# Recognition of an NTF2 Family Protein by a Designed Nanobody

Target, a nuclear transport factor 2 (NTF2) family protein from Pseudomonadaceae: MASDTDGDYNNGSTLLPEQHMDTLLQHQQINDLLIRYGCALDERDWTGLGQVFTEQARVDYGSLGIFEGRDAVVAVAREFIESCGATQHLIGNVRIETDADNPDSARTRCYVQATHASRQPDQSGLMTLWGEYRDQLVRQGDGWAITARSLVIQHIHGDIGVALKGAGH

Starting nanobody: EVQLVESGGGLVQAGGSLRLSCVASGIAQLSGFLAWYRQPPGNERDWVATIIGGITSYADSVKGRFTVSRDNAKNTLYLQMNSLEPEDTATYYCWDVFRFIWGQGTLVTVSS

Predicted structure:
Amino acid sequence: MASDTDGDYNNGSTLLPEQHMDTLLQHQQINDLLIRYGCALDERDWTGLGQVFTEQARVDYGSLGIFEGRDAVVAVAREFIESCGATQHLIGNVRIETDADNPDSARTRCYVQATHASRQPDQSGLMTLWGEYRDQLVRQGDGWAITARSLVIQHIHGDIGVALKGAGH
Amino acid sequence: EVQLVESGGGLVQAGGSLRLSCVASGIAQLSGFLAWYRQPPGNERDWVATIIGGITSYADSVKGRFTVSRDNAKNTLYLQMNSLEPEDTATYYCWDVFRFIWGQGTLVTVSS
Repeated sequence: MASDTDGDYNNGSTLLPEQHMDTLLQHQQINDLLIRYGCALDERDWTGLGQVFTEQARVDYGSLGIFEGRDAVVAVAREFIESCGATQHLIGNVRIETDADNPDSARTRCYVQATHASRQPDQSGLMTLWGEYRDQLVRQGDGWAITARSLVIQHIHGDIGVALKGAGH
Repeated sequence: EVQLVESGGGLVQAGGSLRLSCVASGIAQLSGFLAWYRQPPGNERDWVATIIGGITSYADSVKGRFTVSRDNAKNTLYLQMNSLEPEDTATYYCWDVFRFIWGQGTLVTVSS
């Protein structure tokens, strides 16, 4: 007689409720969005970077300026990243706040650690930025997009400019 | 060592205009990411305007009155200040964001 008690049915009884699965999917989508931002910068994928933001996105870089609209946000990032050699943007410590009464919006906080190497191969300059992104997200299609972002810079170490290499090296 | 040098400050009556300039010393080139800050007497340094790759951003207090620009051929950053108010009185600094260096500052005094 075939056994129907082997693992299969017990594993089936441990599945999360559909409400928990929807929440897990939402959180994964938001994490993936934030990670895609960092990857797009490091890969210099400007079309992919644009897809992270809404058309009307507003990014507040604090004392470095406020930029409005997807095109401006992408252009500023492109100008900065193309002035560097290799970069690495690590996104972590993601905190997600949602509101059941507003299922099409979310707020997030995350850390970013971004290392920027000198564009000049014979120069060893590095600049590392430690910061916190505070984001307002909205649903867009089957996923999410950033409609407002602020950066709180916590620390910067190093310099990728020609001046330090000329002065000290 | 690279230094940034501002010029063009001075005394002006309210409603007047000034144009500030910022250049890098020696053969250094200004980077692609530049800003203007100001420090009113007895106060902290405040952001005024930013320019990166031809894209500009302004503090709310100066929008419509100030224009930041650069001339790549002259390696010079500019701040055109129109409709000046006494509250614009400050020492103005240029900042090269990529190099993390400040200028020495130029004093702007706006009299009523």

The site comprised a strand of the target carrying Leu64 to Phe67 and a helix presenting Ala75, Val76, Glu79, Phe80 and Ser83. The binder laid Phe33, Ile52, Ile55 and Phe98 against this largely nonpolar surface, while its Tyr37, Thr50 and Ser57 hydrogen-bonded to the target's backbone at Ser63, Leu64 and Ile66, respectively. Numbering is sequential along each chain and follows no antibody scheme.

Every structure and binding outcome described here was computed rather than measured. Each variant was made from, and compared with, the best design up to that point, called the working design.

## 1. F33Y+S57K+F98K

Computed against the starting design, F33Y+S57K+F98K was strongly negative for binding. No reliable pose emerged. The binder's Phe33 and Phe98 had both rested on the target's Phe80, so a hydroxyl or charge there may have been costly to bury, although the substitutions were not tested separately.

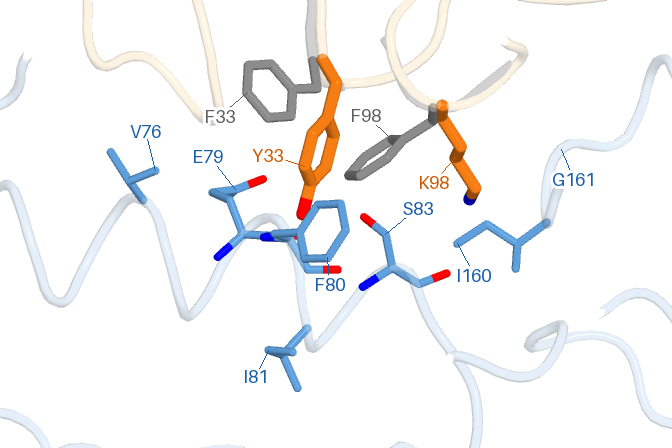
F33Y and F98K (old side chains gray, new ones orange) near the target's Glu79, Phe80 and Ser83 (blue). Throughout, dashed lines are the polar contacts of just the one model drawn; the text counts only contacts that most of the models share.

## 2. I27Y+L30E

In this binder, I27Y+L30E boosted predicted binding, and both substitutions were kept. Neither CDR1 position touched the target consistently before or after, so direct contacts did not explain the gain. The pose shifted, moving the binder's Phe33 off the target's Leu64 and onto Glu79 and Ser83.

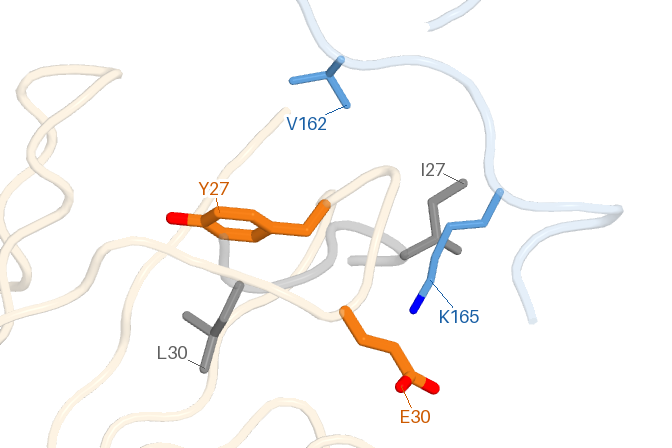
I27Y and L30E, with the target's Val162 and Lys165.

## 3. F33W

According to the prediction, F33W made the binder worse at holding the target. Phenylalanine had contacted the target's Glu79, Phe80 and Ser83, whereas tryptophan met Val76 and Phe80. The larger ring may have forced the accompanying shift in pose, in which the binder's Arg99 lost a salt bridge to the target's Asp159.

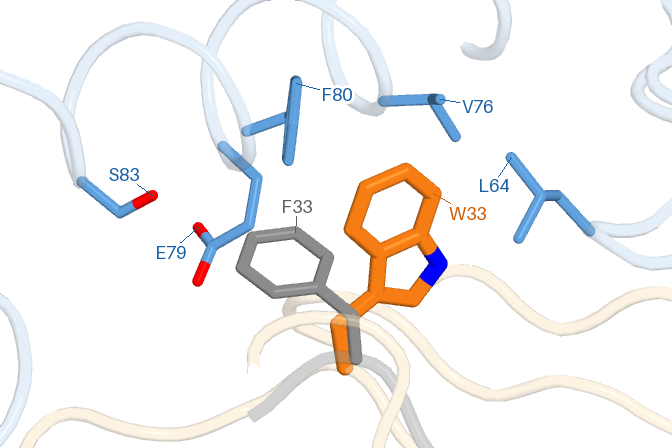
F33W beside the target's Val76, Glu79, Phe80 and Ser83.

## 4. S57G

For the S57G variant, predicted affinity rose, and it became the working design. Serine had hydrogen-bonded to the backbone of the target's Ile66 and packed against Phe67, whereas glycine only grazed them. Removing the side chain may have let the binder settle better along the strand, since its Phe33, Trp47 and Thr50 gained packing on the target's Leu64, Ile66 and Phe67, respectively.

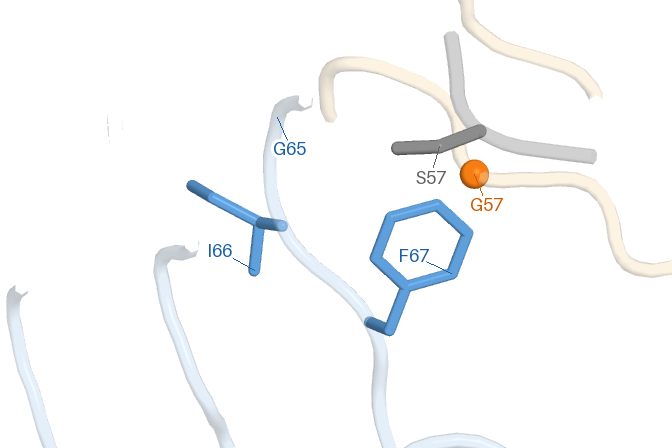
S57G beside the target's Gly65, Ile66 and Phe67.

## 5. E30A+G53F+I55V

With E30A+G53F+I55V, the modelled binder appeared to bind much less tightly. It adopted a different pose. Its Ile55 had covered the target's Phe67, Ala72, Ala75 and Val76, but valine lay against Ile160 instead. The binder's position 53 moved from the target's Glu79 to Leu64, Ile153 and Ile156, and these new nonpolar contacts apparently did not compensate for the lost arrangement.

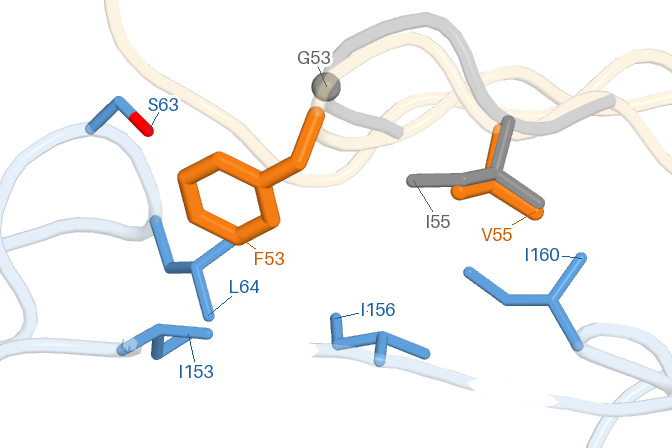
I55V and G53F, with the target's Leu64, Ile153, Ile156 and Ile160.

## 6. G53K+F98M+F100N

Computed against the working design, G53K+F98M+F100N was positive for binding, and all three substitutions were carried forward. The binder's Lys53 packed against the target's Glu79 and formed a salt bridge where glycine had scarcely reached. Met98 exchanged phenylalanine's contacts with the target's Phe80 and Ile160 for packing on Val162 and a backbone-to-backbone hydrogen bond with Ala163. The binder's position 100 left the target's Ile156 and merely brushed Lys165. Charge pairing and the new loop contacts were both plausible contributors.

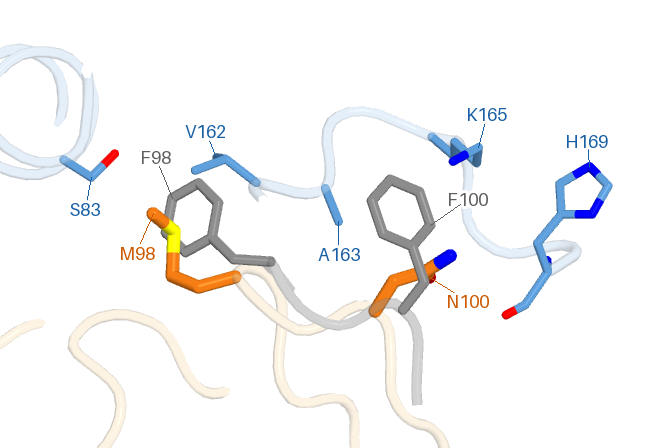
F98M and F100N near the target's Val162, Ala163 and Lys165.

## 7. M98A

In this binder, M98A sharply reduced predicted binding. The complex could no longer be modelled with confidence. Alanine could in principle have kept the backbone hydrogen bond to the target's Ala163, so the loss suggested a need for a substantial nonpolar side chain, which methionine had supplied against Val162.

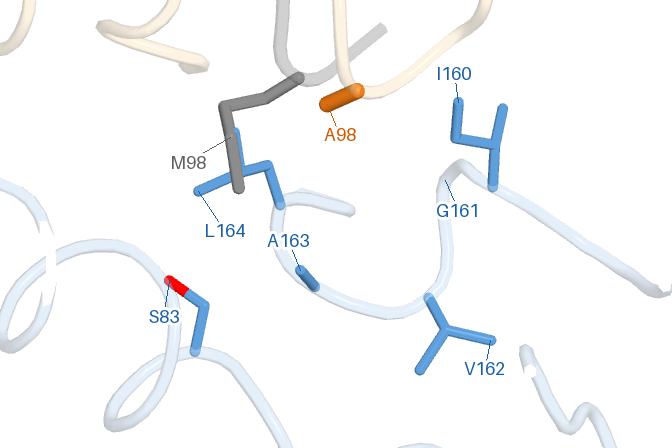
M98A beside the target's Val162 and Ala163.

## 8. F33L+I55P+G57A

According to the prediction, F33L+I55P+G57A made the binder far worse at holding the target. Leu33 retained the target's Glu79 and Phe80 but lost Leu64, while Pro55 retained Ala72 and Ala75 but lost Phe67. The binder's Ala57 now pressed on that ring, and the pose shifted. Reduced coverage of the strand or crowding at position 57 could each have contributed.

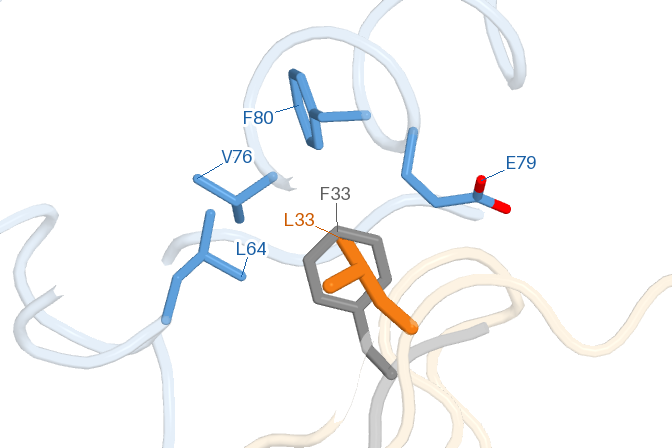
F33L among the target's Leu64, Val76, Glu79 and Phe80.

## 9. I52M

For the I52M variant, predicted affinity fell steeply. Isoleucine had sat between strand and helix, against the target's Phe67, Val76 and Glu79, but methionine yielded no dependable pose. Both side chains are nonpolar, which pointed to shape: methionine may have been too long for the space.

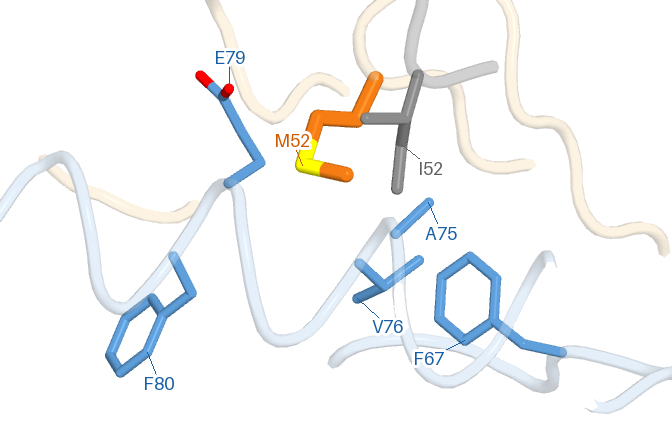
I52M among the target's Phe67, Val76 and Glu79.

## 10. I52F+Y58R

With I52F+Y58R, the modelled binder appeared to bind far less tightly. Its placement was uncertain. The binder's Tyr58 had only skimmed the target's Ile66, making crowding by Phe52 against the target's Phe67 and Val76 the likelier cause, though the new arginine could not be excluded.

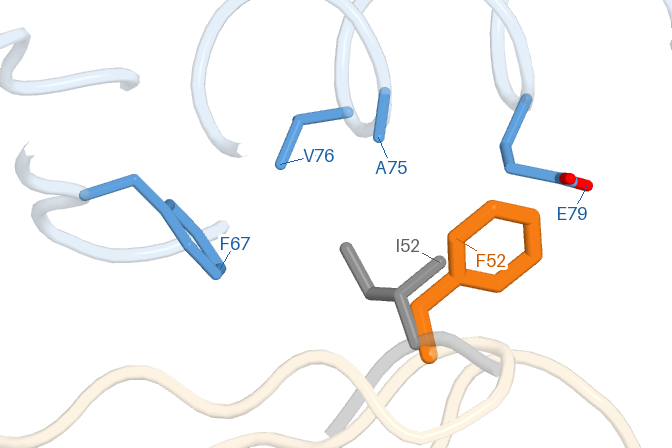
I52F near the target's Phe67, Val76 and Glu79.

## 11. F33I+K53R+I55V

Computed against the working design, F33I+K53R+I55V was negative for binding. Ile33 no longer reached the target's Phe80, and Val55 no longer reached Ala75. The binder's Arg53 preserved the salt bridge to the target's Glu79 but not lysine's packing against it. Each substitution thus thinned contact with the helix, which probably outweighed the retained charge pairing.

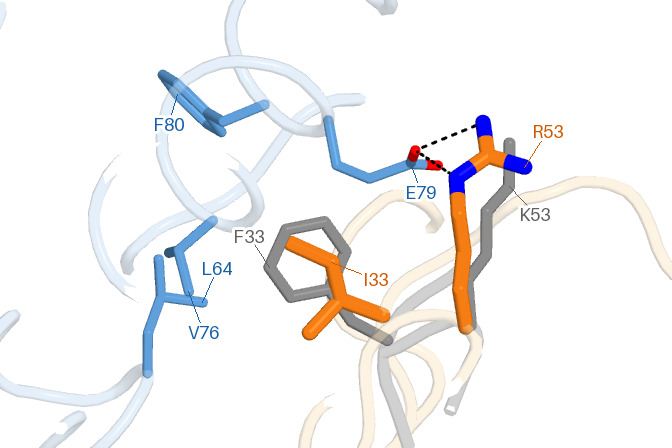
F33I and K53R, with the target's Leu64, Glu79 and Phe80.

## 12. I52Y

In this binder, I52Y greatly reduced predicted binding. No convincing pose replaced the one in which isoleucine had met the target's Phe67, Val76 and Glu79. Following methionine and phenylalanine, this single substitution strengthened the inference that the space could not accept a longer or bulkier side chain.

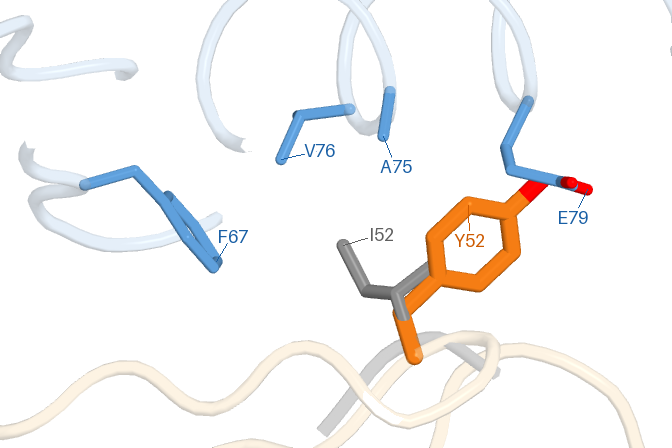
I52Y near the target's Phe67, Val76 and Glu79.

## 13. I55L+Y58R+R99N

According to the prediction, I55L+Y58R+R99N made the binder much worse at holding the target. The model gave no trustworthy pose. Of the replaced residues, only Ile55 had packed firmly, on the target's Phe67, Ala72 and Ala75. Leucine's different branching may have fitted that patch poorly, but indirect effects of the other substitutions remained possible.

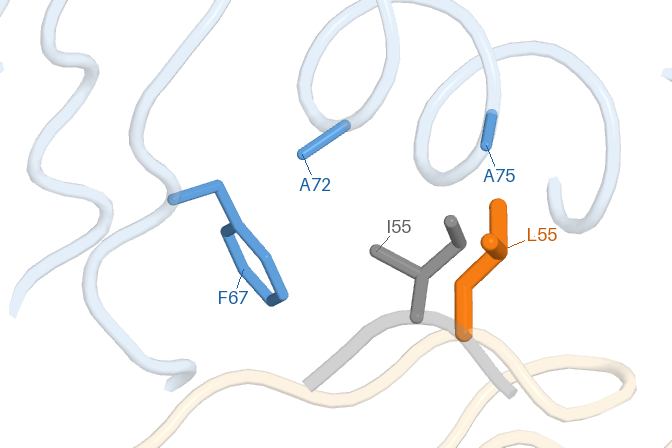
I55L beside the target's Phe67, Ala72 and Ala75.

## 14. F33E+I55L+G57Y

For the F33E+I55L+G57Y variant, predicted affinity dropped sharply. No pose was well defined. In the earlier arrangement, the binder's Glu33 would have faced the target's like-charged Glu79 and nonpolar Leu64 and Phe80. Tyrosine would also have added bulk where the binder's Gly57 lay beside the strand. Either could have contributed, as could the binder's Leu55.

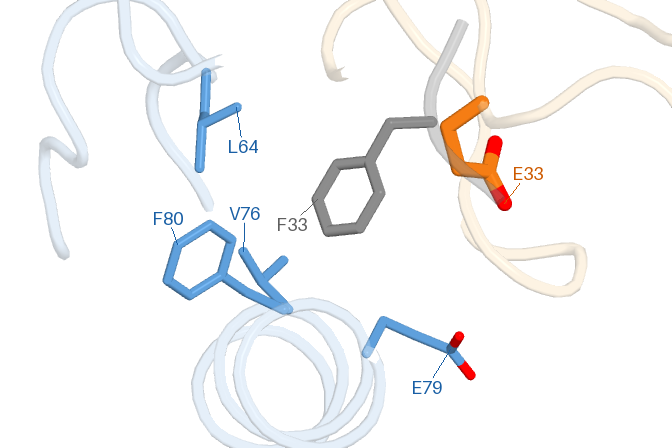
F33E near the target's Leu64, Glu79 and Phe80.

## 15. F33Y+I55L+G57N

With F33Y+I55L+G57N, the modelled binder appeared to bind much more weakly. It again lacked a reliable pose. The substitutions added polar groups near the target's Phe80 and Phe67 and reshaped the side chain facing Ala72 and Ala75. F33Y and I55L had each occurred in earlier variants with large predicted losses, but never alone, so their individual costs remained unknown.

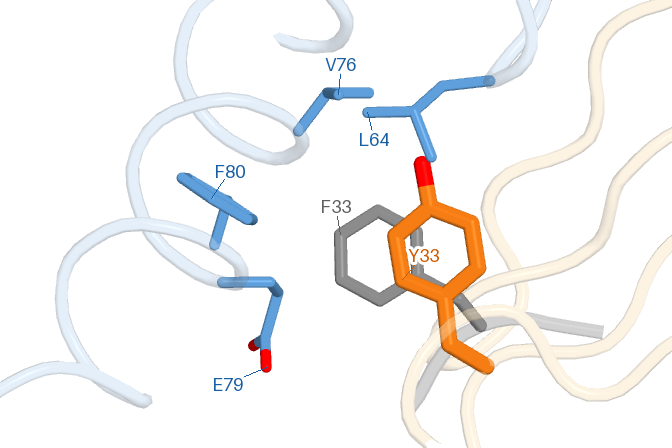
F33Y near the target's Leu64, Glu79 and Phe80.

## 16. A28D+I52A+I55P

Computed against the working design, A28D+I52A+I55P was positive for binding, and the substitutions were kept. The binder's position 28 made no consistent contact before or after. Ala52 gave up isoleucine's packing and only grazed the target's Glu79, while Pro55 maintained contact with Phe67, Ala72 and Ala75. The binder's Lys53 traded its salt bridge to the target's Glu79 for a backbone hydrogen bond.

Less bulk at position 52 and a CDR2 stiffened by proline may have improved the fit, though neither was isolated. Proline had also appeared in variant 8, with its large predicted loss, so any benefit may have depended on its neighbors.

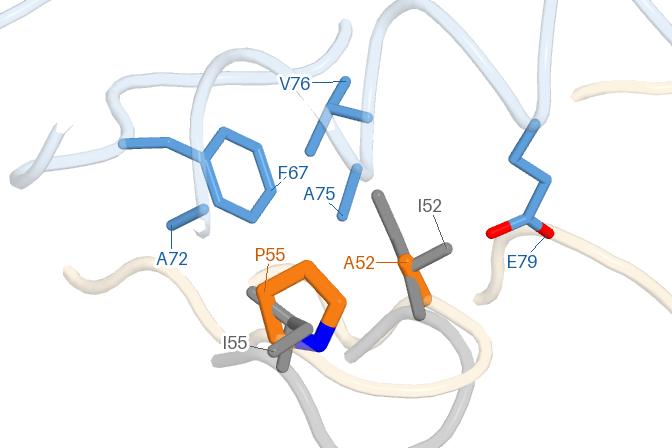
I55P and I52A, with the target's Phe67, Ala72, Ala75 and Glu79.

## What the predictions favored

Variant 16 was the best design overall, with a confidently modelled interface and far better predicted binding than the starting nanobody. It carried I27Y+A28D+L30E+I52A+G53K+I55P+S57G+F98M+F100N.

Final nanobody: EVQLVESGGGLVQAGGSLRLSCVASGYDQESGFLAWYRQPPGNERDWVATIAKGPTGYADSVKGRFTVSRDNAKNTLYLQMNSLEPEDTATYYCWDVMRNIWGQGTLVTVSS

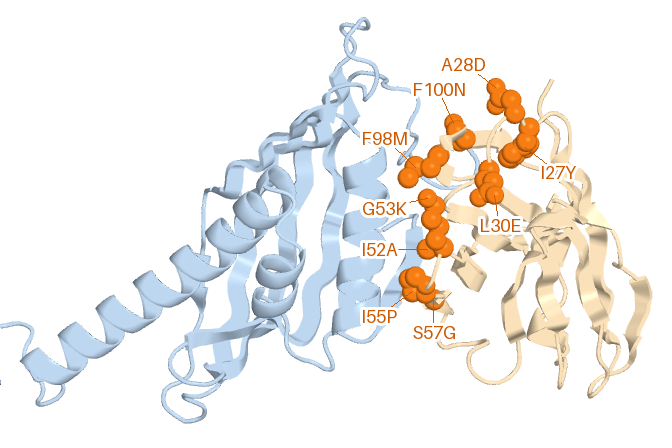
The final complex, with the target pale blue, the binder pale orange and the side chains changed from the start as orange spheres.

The predictions favored nonpolar coverage of the target's strand and helix. Phenylalanine suited binder position 33, spanning the target's Leu64, Val76, Glu79 and Phe80. Position 98 called for a substantial nonpolar side chain, with methionine reaching the target's Phe80 and Val162. The binder's Tyr37 and Thr50, never varied, supplied hydrogen bonds to the backbone of the target's Ser63 and Leu64.

In the binder's CDR2, the favored combination was compact: alanine at 52, glycine at 57, and proline at 55 against the target's Phe67, Ala72 and Ala75. Lysine at binder position 53 suited the target's Glu79, even without a lasting salt bridge.

The clearest things to avoid in the binder, according to the predictions, were side chains longer or bulkier than isoleucine at 52, tryptophan at 33 and truncation to alanine at 98. Other replacements of Phe33, leucine or valine at 55, and side chains restored at 57 were also disfavored, though only in combination with other substitutions.